# An antibody Fv against a DUF7683 domain-containing protein

Target, a DUF7683 domain-containing protein (possibly one domain of it): MKIIRVLEVWEKGMEGGFVGTLPLSNELPLDFLYSLFAAEQDKPDPEMKLSYLLDEARLEALQPFVEQAVDFSQFDYILSAHGVPDYE

Starting Fv, with heavy and light chains each numbered sequentially: VH: QVQLQESGPGLVKPSQTLSLTCSFSGFSLDTDDVAVGWIRQPSGKGLEWLAHINVADGAFYNPSLKSRLTISKDTSKNQVSLKITSVTAADTAVYFCAREDLEIRSFDSWGQGTLVTVSS VL: DIQMTQSTSSLSASVGDRVTITCRASQSINNYLNWYQQKPGKAVKLLIYWASYLESGVPSRFSGSGSGTDYTLTISSLQQEDFATYFCQQGIHIRATFGQGTKLEIK

In silico complex, binder last:
């Protein structure tokens, strides 16, 4: 099972509909990602497999790893990990 | 062996709060890859996802019911609870709890369900 | 949110038949599609995950296929115990949605 990382894009307010996903670069270091969510690690998530609602500052920190321009004023974003079965 | 069992009141009067408990064994909500969720099924109808809660107390809700739902867990008892406030006849359903694999988001183990009837 | 549609609500078939059940998503779900079997009074059973992967302990007569928005569950030779209701469910995002189900009945 390979893990890929995406931003789930939602219409603002989370009552709105699902818009789509944006892939995050494979160059995103796990330790950098874990440190961005240090405050949420009272119960540790060392592989960052849980879903996290992003604030503006975290979204801006992740922008270098997303080819598409993000827009916190128009959308809400959830960091998520997806499992993809592999051929092994 | 993974097992889940729902318990609930059977009968609830309109406007009251419905409380459900999922007791489970064979896993712990201390793993990174799982959550426990609630799904309901009105008689003769399809399945409607209600909520789930993960190891880090991350709780997510069906938006159409969000203001009425509260999910919580007690890891020392291996239990997850759901409350639905201000119930109506539309909340009459069989209520299931299920373990969710968070990488694929599949419900790989389910309880047998518990019927809740909302009746005056 | 993503709507899951099973266009056939009820299907009649005989033991030994090949049965195909379809599911359509309102937008692409990238193979994050799961299939379930439900019998009255029993726990719901996961059959297929990620469009085509067979869950452990599920008979090989069950298979899944599809991509994008269109997915199918196939039972290659129907058995007596396969008469049940079958649901699809999308897992592409955190808020799961289910198809309304297809009831498979004995002819």
């Amino acid at each position: 099972m390979k893990i890929i990382r995406v931003l789930e894009v939602w219409e603002k307010g989370m009552e709105g509909g699902f818009v789509g996903t944006l892939p995050l670069s494979n160059e995103l270091p796990l330790d950098f990602l874990y440190s961005l969510f240090a405050a949420e690690q009272d119960k540790p998530d060392p592989e960052m497999k849980l879903s996290y609602l992003l604030d503006e500052a975290r979204l801006e920190a992740l922008q270098p790893f997303v080819e598409q321009a993000v827009d916190f004023s128009q959308f809400d974003y959830i960091l998520s990990a997806h499992g993809v079965p592999d051929y092994e | 062996q993974v097992q889940l069992q729902e318990s609930g009141p059977g009968l609830v009067k309109p406007s009251q709060t419905l409380s459900l408990t999922c007791s489970f064994s064979g896993f712990s909500l201390d793993t990174d890859d799982v959550a426990v969720g609630w799904i309901r099924q009105p008689s003769g109808k399809g399945l409607e996802w209600l909520a789930h809660i993960n190891v880090a107390d991350g709780a997510f809700y069906n938006p159409s019911l969000k203001s009425r739902l509260t999910i919580s867990k007690d890891t020392s008892k291996n239990q997850v609870s759901l409350k639905i406030t201000s119930v109506t006849a539309a909340d009459t359903a069989v209520y299931f709890c299920a373990r969710e694999d968070l990488e694929i988001r599949s419900f790989d183990s389910w309880g047998q369900g518990t019927l809740v009837t909302v009746s005056s | 949110d993503i709507q899951m549609t099973q266009s056939t609500s009820s299907l009649s078939a005989s033991v030994g038949d090949r049965v195909t059940i379809t599911c359509r998503a309102s937008q692409s779900i990238n193979n994050y599609l799961n299939w379930y079997q439900q019998k009255p009074g029993k726990a719901v059973k996961l059959l297929i995950y990620w469009a085509s992967y067979l869950e452990s302990g599920v008979p090989s007569r069950f298979s899944g296929s599809g991509s994008g928005t269109d997915y199918t569950l196939t039972i290659s030779s129907l058995q007596q115990e396969d008469f049940a209701t079958y649901f699809c469910q999308q897992g592409i995002h955190i808020r799961a949605t289910f198809g309304q189900g297809t009831k498979l009945e004995i002819k």

All structures and binding outcomes here are computed predictions, with no affinity measurements behind them.

## 1. Heavy 32 and 60, light 95

Heavy p.Asp32Glu + heavy p.Phe60Tyr + light p.Arg95Ala came out about level with the starting design in the prediction, so the start remained the running best. Neither acid at heavy 32, in CDR-H1, held a steady contact. In CDR-H2, Tyr60 lay against target Ser51 as phenylalanine had, adding a hydrogen bond to its backbone. In CDR-L3, Ala95 still touched target Trp10 despite its much shorter side chain. Either each mutation mattered little or their effects cancelled.

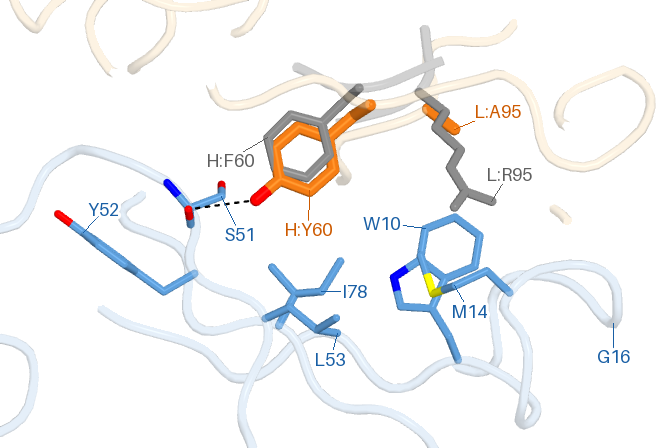
Heavy p.Phe60Tyr and light p.Arg95Ala near target Ser51 and Trp10, with old side chains gray, new ones orange and target residues blue. Each close-up shows one of several predicted models, with close polar atoms joined by dashes; a bond that most other predictions lack is treated as absent in the text.

## 2. Light 93

Light p.His93Val left predicted stability essentially unchanged and was not kept. Histidine in this CDR-L3 position rested against target Glu8, Trp10 and Phe18, and valine met the same residues. The imidazole ring therefore seemed dispensable, although a small hydrocarbon offered no advantage on this partly aromatic, partly acidic patch.

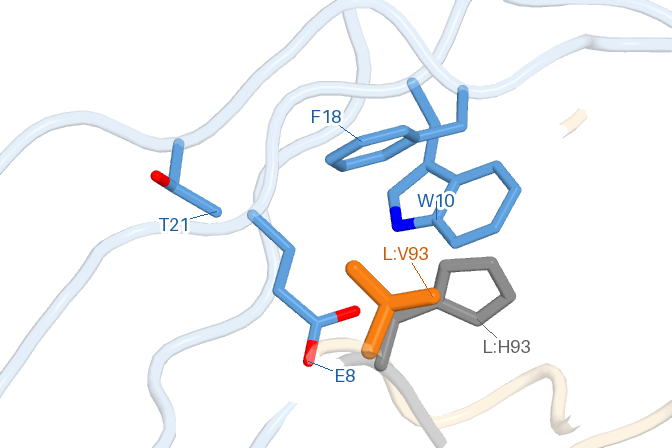
Light p.His93Val beside target Glu8, Trp10 and Phe18.

## 3. Heavy 33

With heavy p.Asp33Glu, the prediction hardly moved, and the running best stood. Both acids formed a salt bridge from CDR-H1 to target Lys49, but the longer glutamate also approached target Asp45 and Glu47. Its extra reach brought like charges together without finding a new partner.

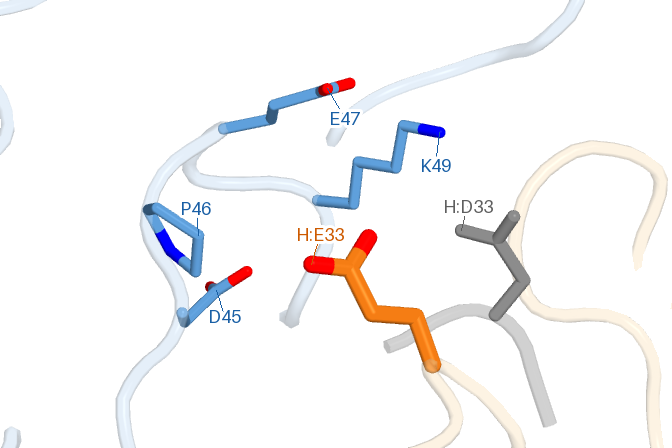
Heavy p.Asp33Glu with target Asp45, Glu47 and Lys49.

## 4. Light 93

Light p.His93Thr came out ahead in the prediction and became the running best. Threonine stayed against target Trp10 and Phe18 but no longer pressed on target Glu8. Valine, almost identical in shape, had retained that contact and brought no gain. The comparison suggested that a hydroxyl in place of a methyl suited the edge of the aromatic patch, perhaps by leaving the neighbouring carboxylate less crowded.

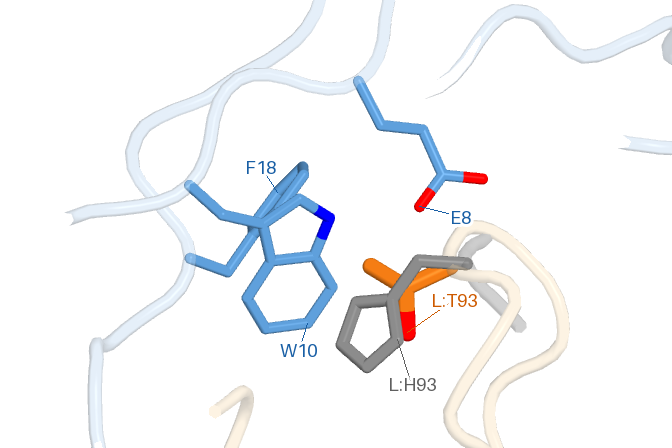
Light p.His93Thr beside target Glu8, Trp10 and Phe18.

## 5. Light 92

The variant carrying light p.Ile92Phe roughly tied with the running best in the prediction and was set aside. This CDR-L3 residue kept its backbone hydrogen bond to target His82, while the new ring leaned on target Thr21 and His82. The main-chain bond, available to either residue, may have mattered more than the added surface.

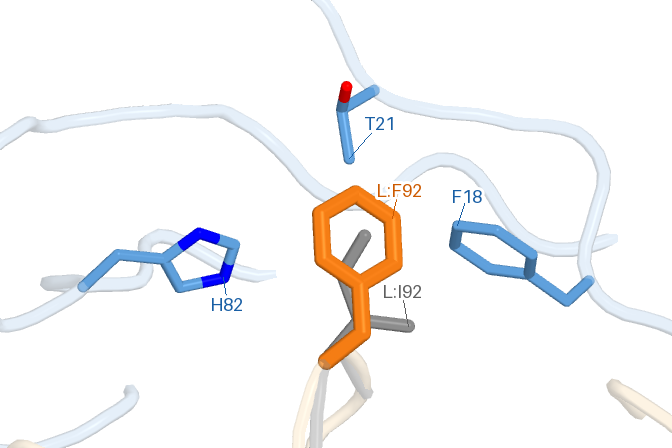
Light p.Ile92Phe near target Phe18, Thr21 and His82.

## 6. Heavy 54 and 60, light 94

Heavy p.Asn54Ser + heavy p.Phe60Tyr + light p.Ile94Pro came out far behind in the prediction and was discarded. The complex could not be modelled reliably, so the new contacts were unknown. Beforehand, heavy Asn54 had touched target Leu50, heavy Phe60 had covered target Ser51 and Ile78, and light Ile94 had met target Glu8 and Ser51, with a backbone hydrogen bond to that glutamate.

Proline lacks an amide hydrogen and restricts loop shape, which made it a plausible culprit, especially as heavy Tyr60 had been tolerated in variant 1. Its effect was not isolated, however.

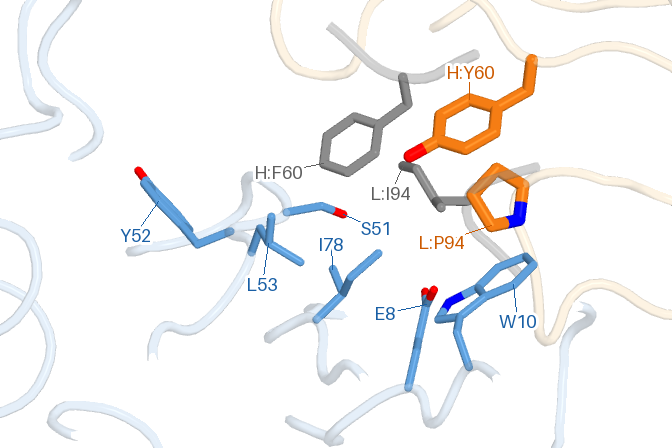
Light p.Ile94Pro and heavy p.Phe60Tyr with target Glu8, Ser51 and Ile78.

## 7. Light 93

Light p.Thr93Leu was predicted to destabilize the complex, and threonine stayed. Leucine kept target Trp10 and Phe18 as neighbours but restored the contact with target Glu8. In CDR-H3, heavy Glu103 lost touch with target Ile3 and heavy Ile104 with target Met1, although heavy Arg105 gained a hydrogen bond to the backbone of target Ala81. A larger, nonpolar side chain beside the acid may have shifted how the whole Fv sat.

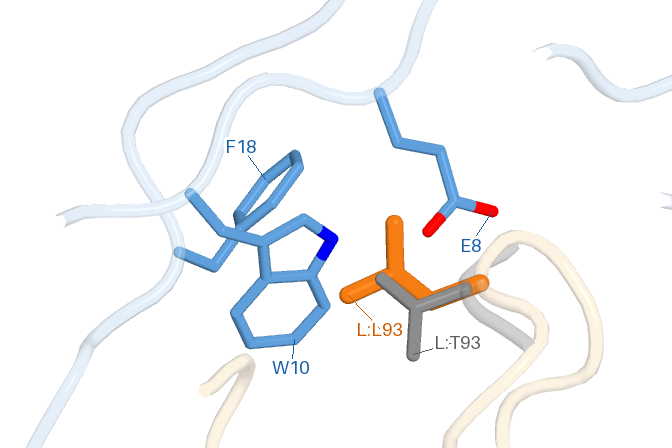
Light p.Thr93Leu beside target Glu8, Trp10 and Phe18.

## 8. Heavy 32 and 56, light 95

Together, heavy p.Asp32Leu + heavy p.Ala56Glu + light p.Arg95Tyr made little difference to predicted binding, and none was retained. Heavy Leu32 reached target Asp45 and Leu50, where aspartate had lacked a steady partner. Heavy Glu56, in CDR-H2, settled against target Lys43 and Leu50, which alanine had only grazed, and light Tyr95 preserved the contact with target Trp10. Meanwhile, heavy Asp30 lost its salt bridge to target Lys43, possibly offsetting the new packing.

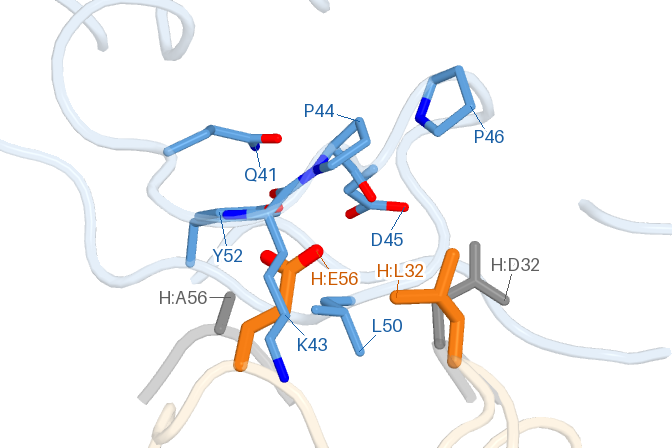
Heavy p.Ala56Glu and heavy p.Asp32Leu near target Lys43, Asp45 and Leu50.

## 9. Heavy 32

Heavy p.Asp32Lys proved about neutral in the prediction and was not adopted. Unlike aspartate, lysine engaged the target loop, lying along Asp45 and Leu50 and donating a hydrogen bond to the backbone of Pro44. Elsewhere, heavy Glu103 parted from target Ile3. Even a positive charge beside a target acid brought no net benefit, perhaps because fixing a flexible, well-hydrated side chain has its own cost.

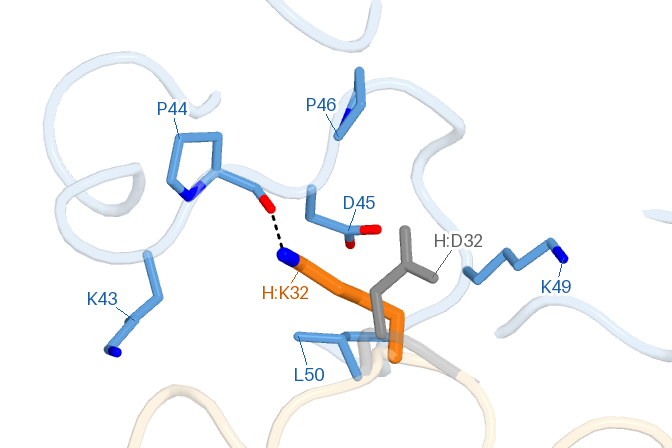
Heavy p.Asp32Lys with target Pro44, Asp45 and Leu50.

## 10. Heavy 32

Heavy p.Asp32Gly was predicted to stabilize the complex and joined light Thr93 in the running best. Glycine only brushed target Lys49 and Leu50, and the salt bridge between heavy Asp30 and target Lys43 disappeared, so the contacts did not explain the gain. Since variants with glutamate, leucine or lysine here had not helped, glycine may have allowed CDR-H1 a backbone shape that other residues resisted.

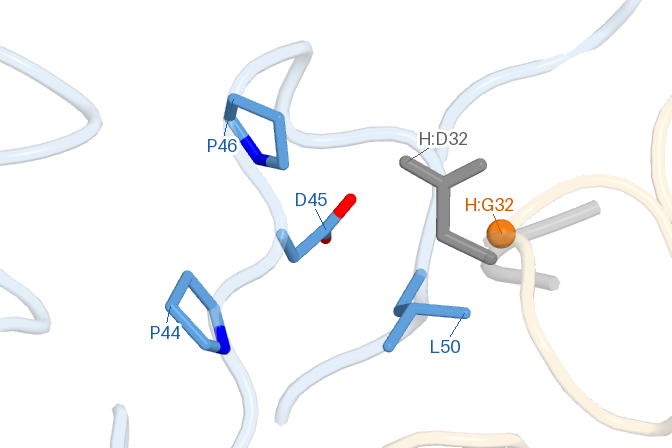
Heavy p.Asp32Gly near target Pro44, Asp45, Pro46 and Leu50.

## 11. Heavy 54 and 60, light 53

The combination heavy p.Asn54Asp + heavy p.Phe60Trp + light p.Tyr53Phe moved ahead in the prediction, and all three mutations entered the running best. Heavy Trp60 kept phenylalanine's contacts with target Ser51 and Ile78 and spread onto target Tyr52 and Leu53. In CDR-L2, Phe53 stayed on target Pro85 and also reached target Tyr87. Heavy Asp54 remained against target Leu50, while heavy Asp33 gained packing against target Lys49.

A broad indole and a ring without a hydroxyl both plausibly suited these largely nonpolar surfaces, but this variant could not apportion the credit.

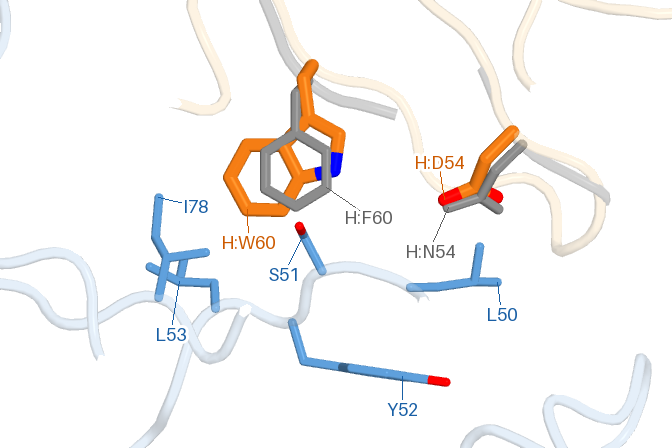
Heavy p.Phe60Trp and heavy p.Asn54Asp with target Leu50, Ser51, Tyr52, Leu53 and Ile78.

## 12. Heavy 54

The reversal heavy p.Asp54Asn left predicted binding much as it was, so aspartate remained. Either residue touched target Leu50. Light Gln27 gained a hydrogen bond to the backbone of target Phe18, while packing was lost between heavy Asp33 and target Lys49 and between heavy Val55 and target Leu50. The charge at heavy 54 thus appeared unimportant, pointing to heavy Trp60, light Phe53 or both as the source of the preceding gain.

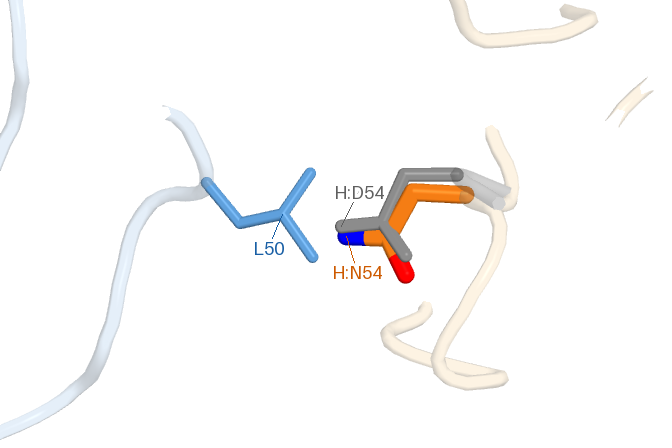
Heavy p.Asp54Asn beside target Leu50.

## 13. Heavy 56, light 50 and 95

Heavy p.Ala56Ile + light p.Trp50Ile + light p.Arg95Phe finished on a par with the running best in the prediction and went no further. Heavy Ile56 fitted against target Pro44, Leu50 and Tyr52, where alanine had made only glancing contact. In CDR-L2, Ile50 held target Pro85 but gave up target Val84. Light Phe95 stayed on target Trp10 but could not supply arginine's hydrogen bond to the backbone of target Gly16.

Heavy Val55 also slipped off target Leu50, and light Tyr32 no longer rested on target Gly83. Gains and losses may simply have balanced.

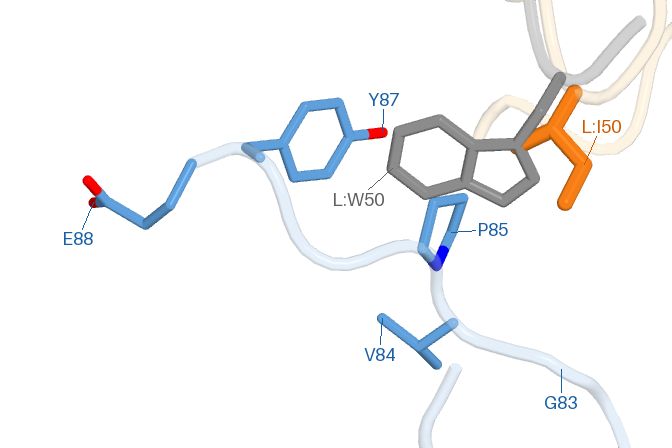
Light p.Trp50Ile near target Val84, Pro85 and Tyr87.

## 14. Light 93

For light p.Thr93Ser, predicted stability was about the same, and threonine was retained. Serine likewise touched target Trp10 and Phe18 without leaning on target Glu8, and light Ile92 picked up a contact with target Phe18. Threonine's methyl seemed optional, supporting the inference that small size and a hydroxyl were the useful features.

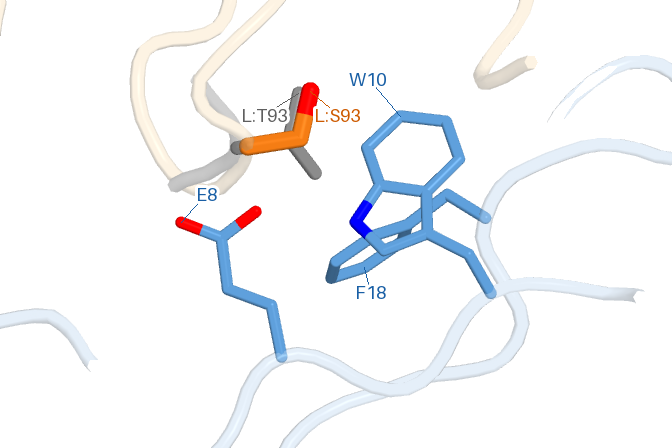
Light p.Thr93Ser beside target Glu8, Trp10 and Phe18.

## 15. Light 27

Light p.Gln27Arg neither gained nor lost appreciable ground in the prediction, leaving the running best unchanged. Both residues lay against target Phe18 from CDR-L1. Each has methylene groups that can rest on an aromatic ring, and arginine's charge found no salt-bridge partner, which probably explained their equivalence.

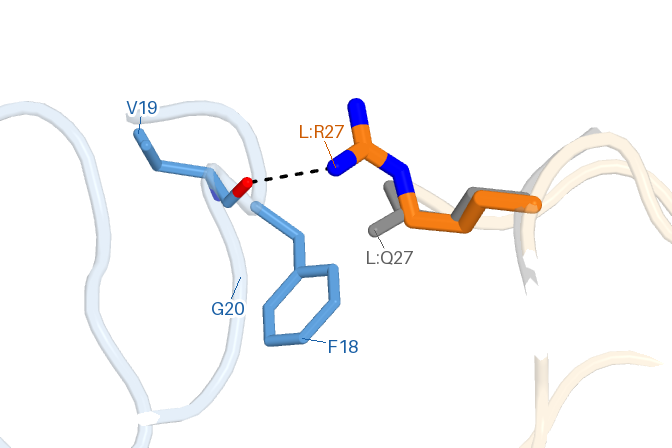
Light p.Gln27Arg with target Phe18, Val19 and Gly20.

## 16. Heavy 102, light 27 and 94

Heavy p.Leu102Met + light p.Gln27Thr + light p.Ile94Trp was predicted to destabilize the complex severely and was rejected. In CDR-H3, Leu102 had skimmed target Leu50 and Ala81, and methionine skimmed only the latter. Light Thr27 still met target Phe18. Light Trp94 lay against target Trp10 and Ile78, but the backbone hydrogen bond to target Glu8 was gone. Target Lys43 gained a contact with heavy Ala56 and was relieved of the nearby like charge of heavy Lys73, evidently without compensating.

Both heavily disfavored variants had replaced light Ile94. That implicated its backbone bond and the shape of CDR-L3, although accompanying mutations prevented a firm assignment.

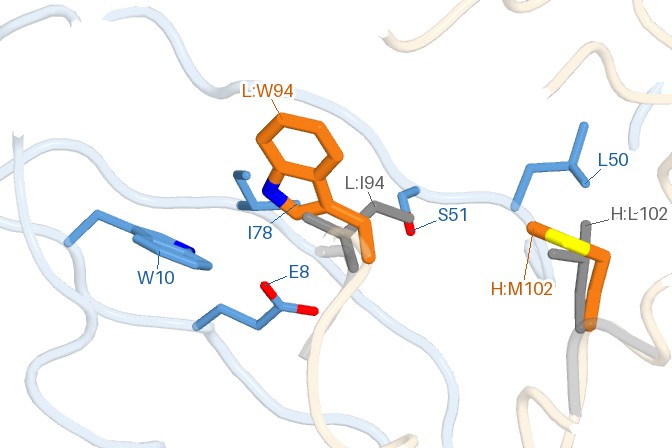
Light p.Ile94Trp and heavy p.Leu102Met near target Glu8, Trp10, Leu50 and Ile78.

## The resulting design and the target's preferences

Variant 11 was the overall best and came out far ahead of the start in the prediction, with a confidently modelled interface. It carried heavy p.Asp32Gly + heavy p.Asn54Asp + heavy p.Phe60Trp + light p.Tyr53Phe + light p.His93Thr.

Final Fv: VH: QVQLQESGPGLVKPSQTLSLTCSFSGFSLDTGDVAVGWIRQPSGKGLEWLAHIDVADGAWYNPSLKSRLTISKDTSKNQVSLKITSVTAADTAVYFCAREDLEIRSFDSWGQGTLVTVSS VL: DIQMTQSTSSLSASVGDRVTITCRASQSINNYLNWYQQKPGKAVKLLIYWASFLESGVPSRFSGSGSGTDYTLTISSLQQEDFATYFCQQGITIRATFGQGTKLEIK

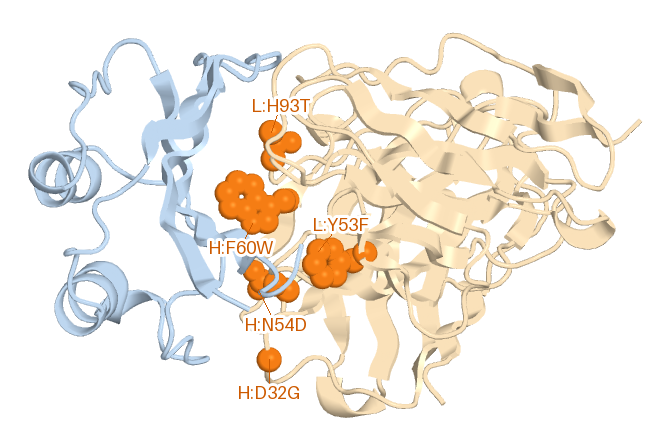
The whole final complex, with the target pale blue, the binder pale orange and side chains that differ from the start as orange spheres.

The predictions favored a binder that combined polar anchors with aromatic packing. Acids at heavy 33 and 103 paired with target Lys49, and heavy Asp57 with target Lys43. Heavy Arg105 formed a salt bridge to target Glu8 and hydrogen bonds to target Ser51 and Ser80. The backbones of heavy Glu103, light Ile92 and light Ile94 bonded to target Gly83, His82 and Glu8, respectively. Several of these anchors were never varied, so their importance rested on the modelled structure alone.

Around them, the favored design placed tryptophan at heavy 60 over target Ser51 to Leu53 and Ile78, and aromatic rings at light 32, 50 and 53 along the target stretch from His82 to Tyr87. The clearest individual preferences were glycine at heavy 32 and a small hydroxyl-bearing residue at light 93, beside target Trp10 and Phe18. The predictions argued against leucine at light 93 and, less certainly, proline or tryptophan at light 94. Adding bulk at heavy 32, heavy 56 or light 92 created contacts, but those variants showed no better predicted binding.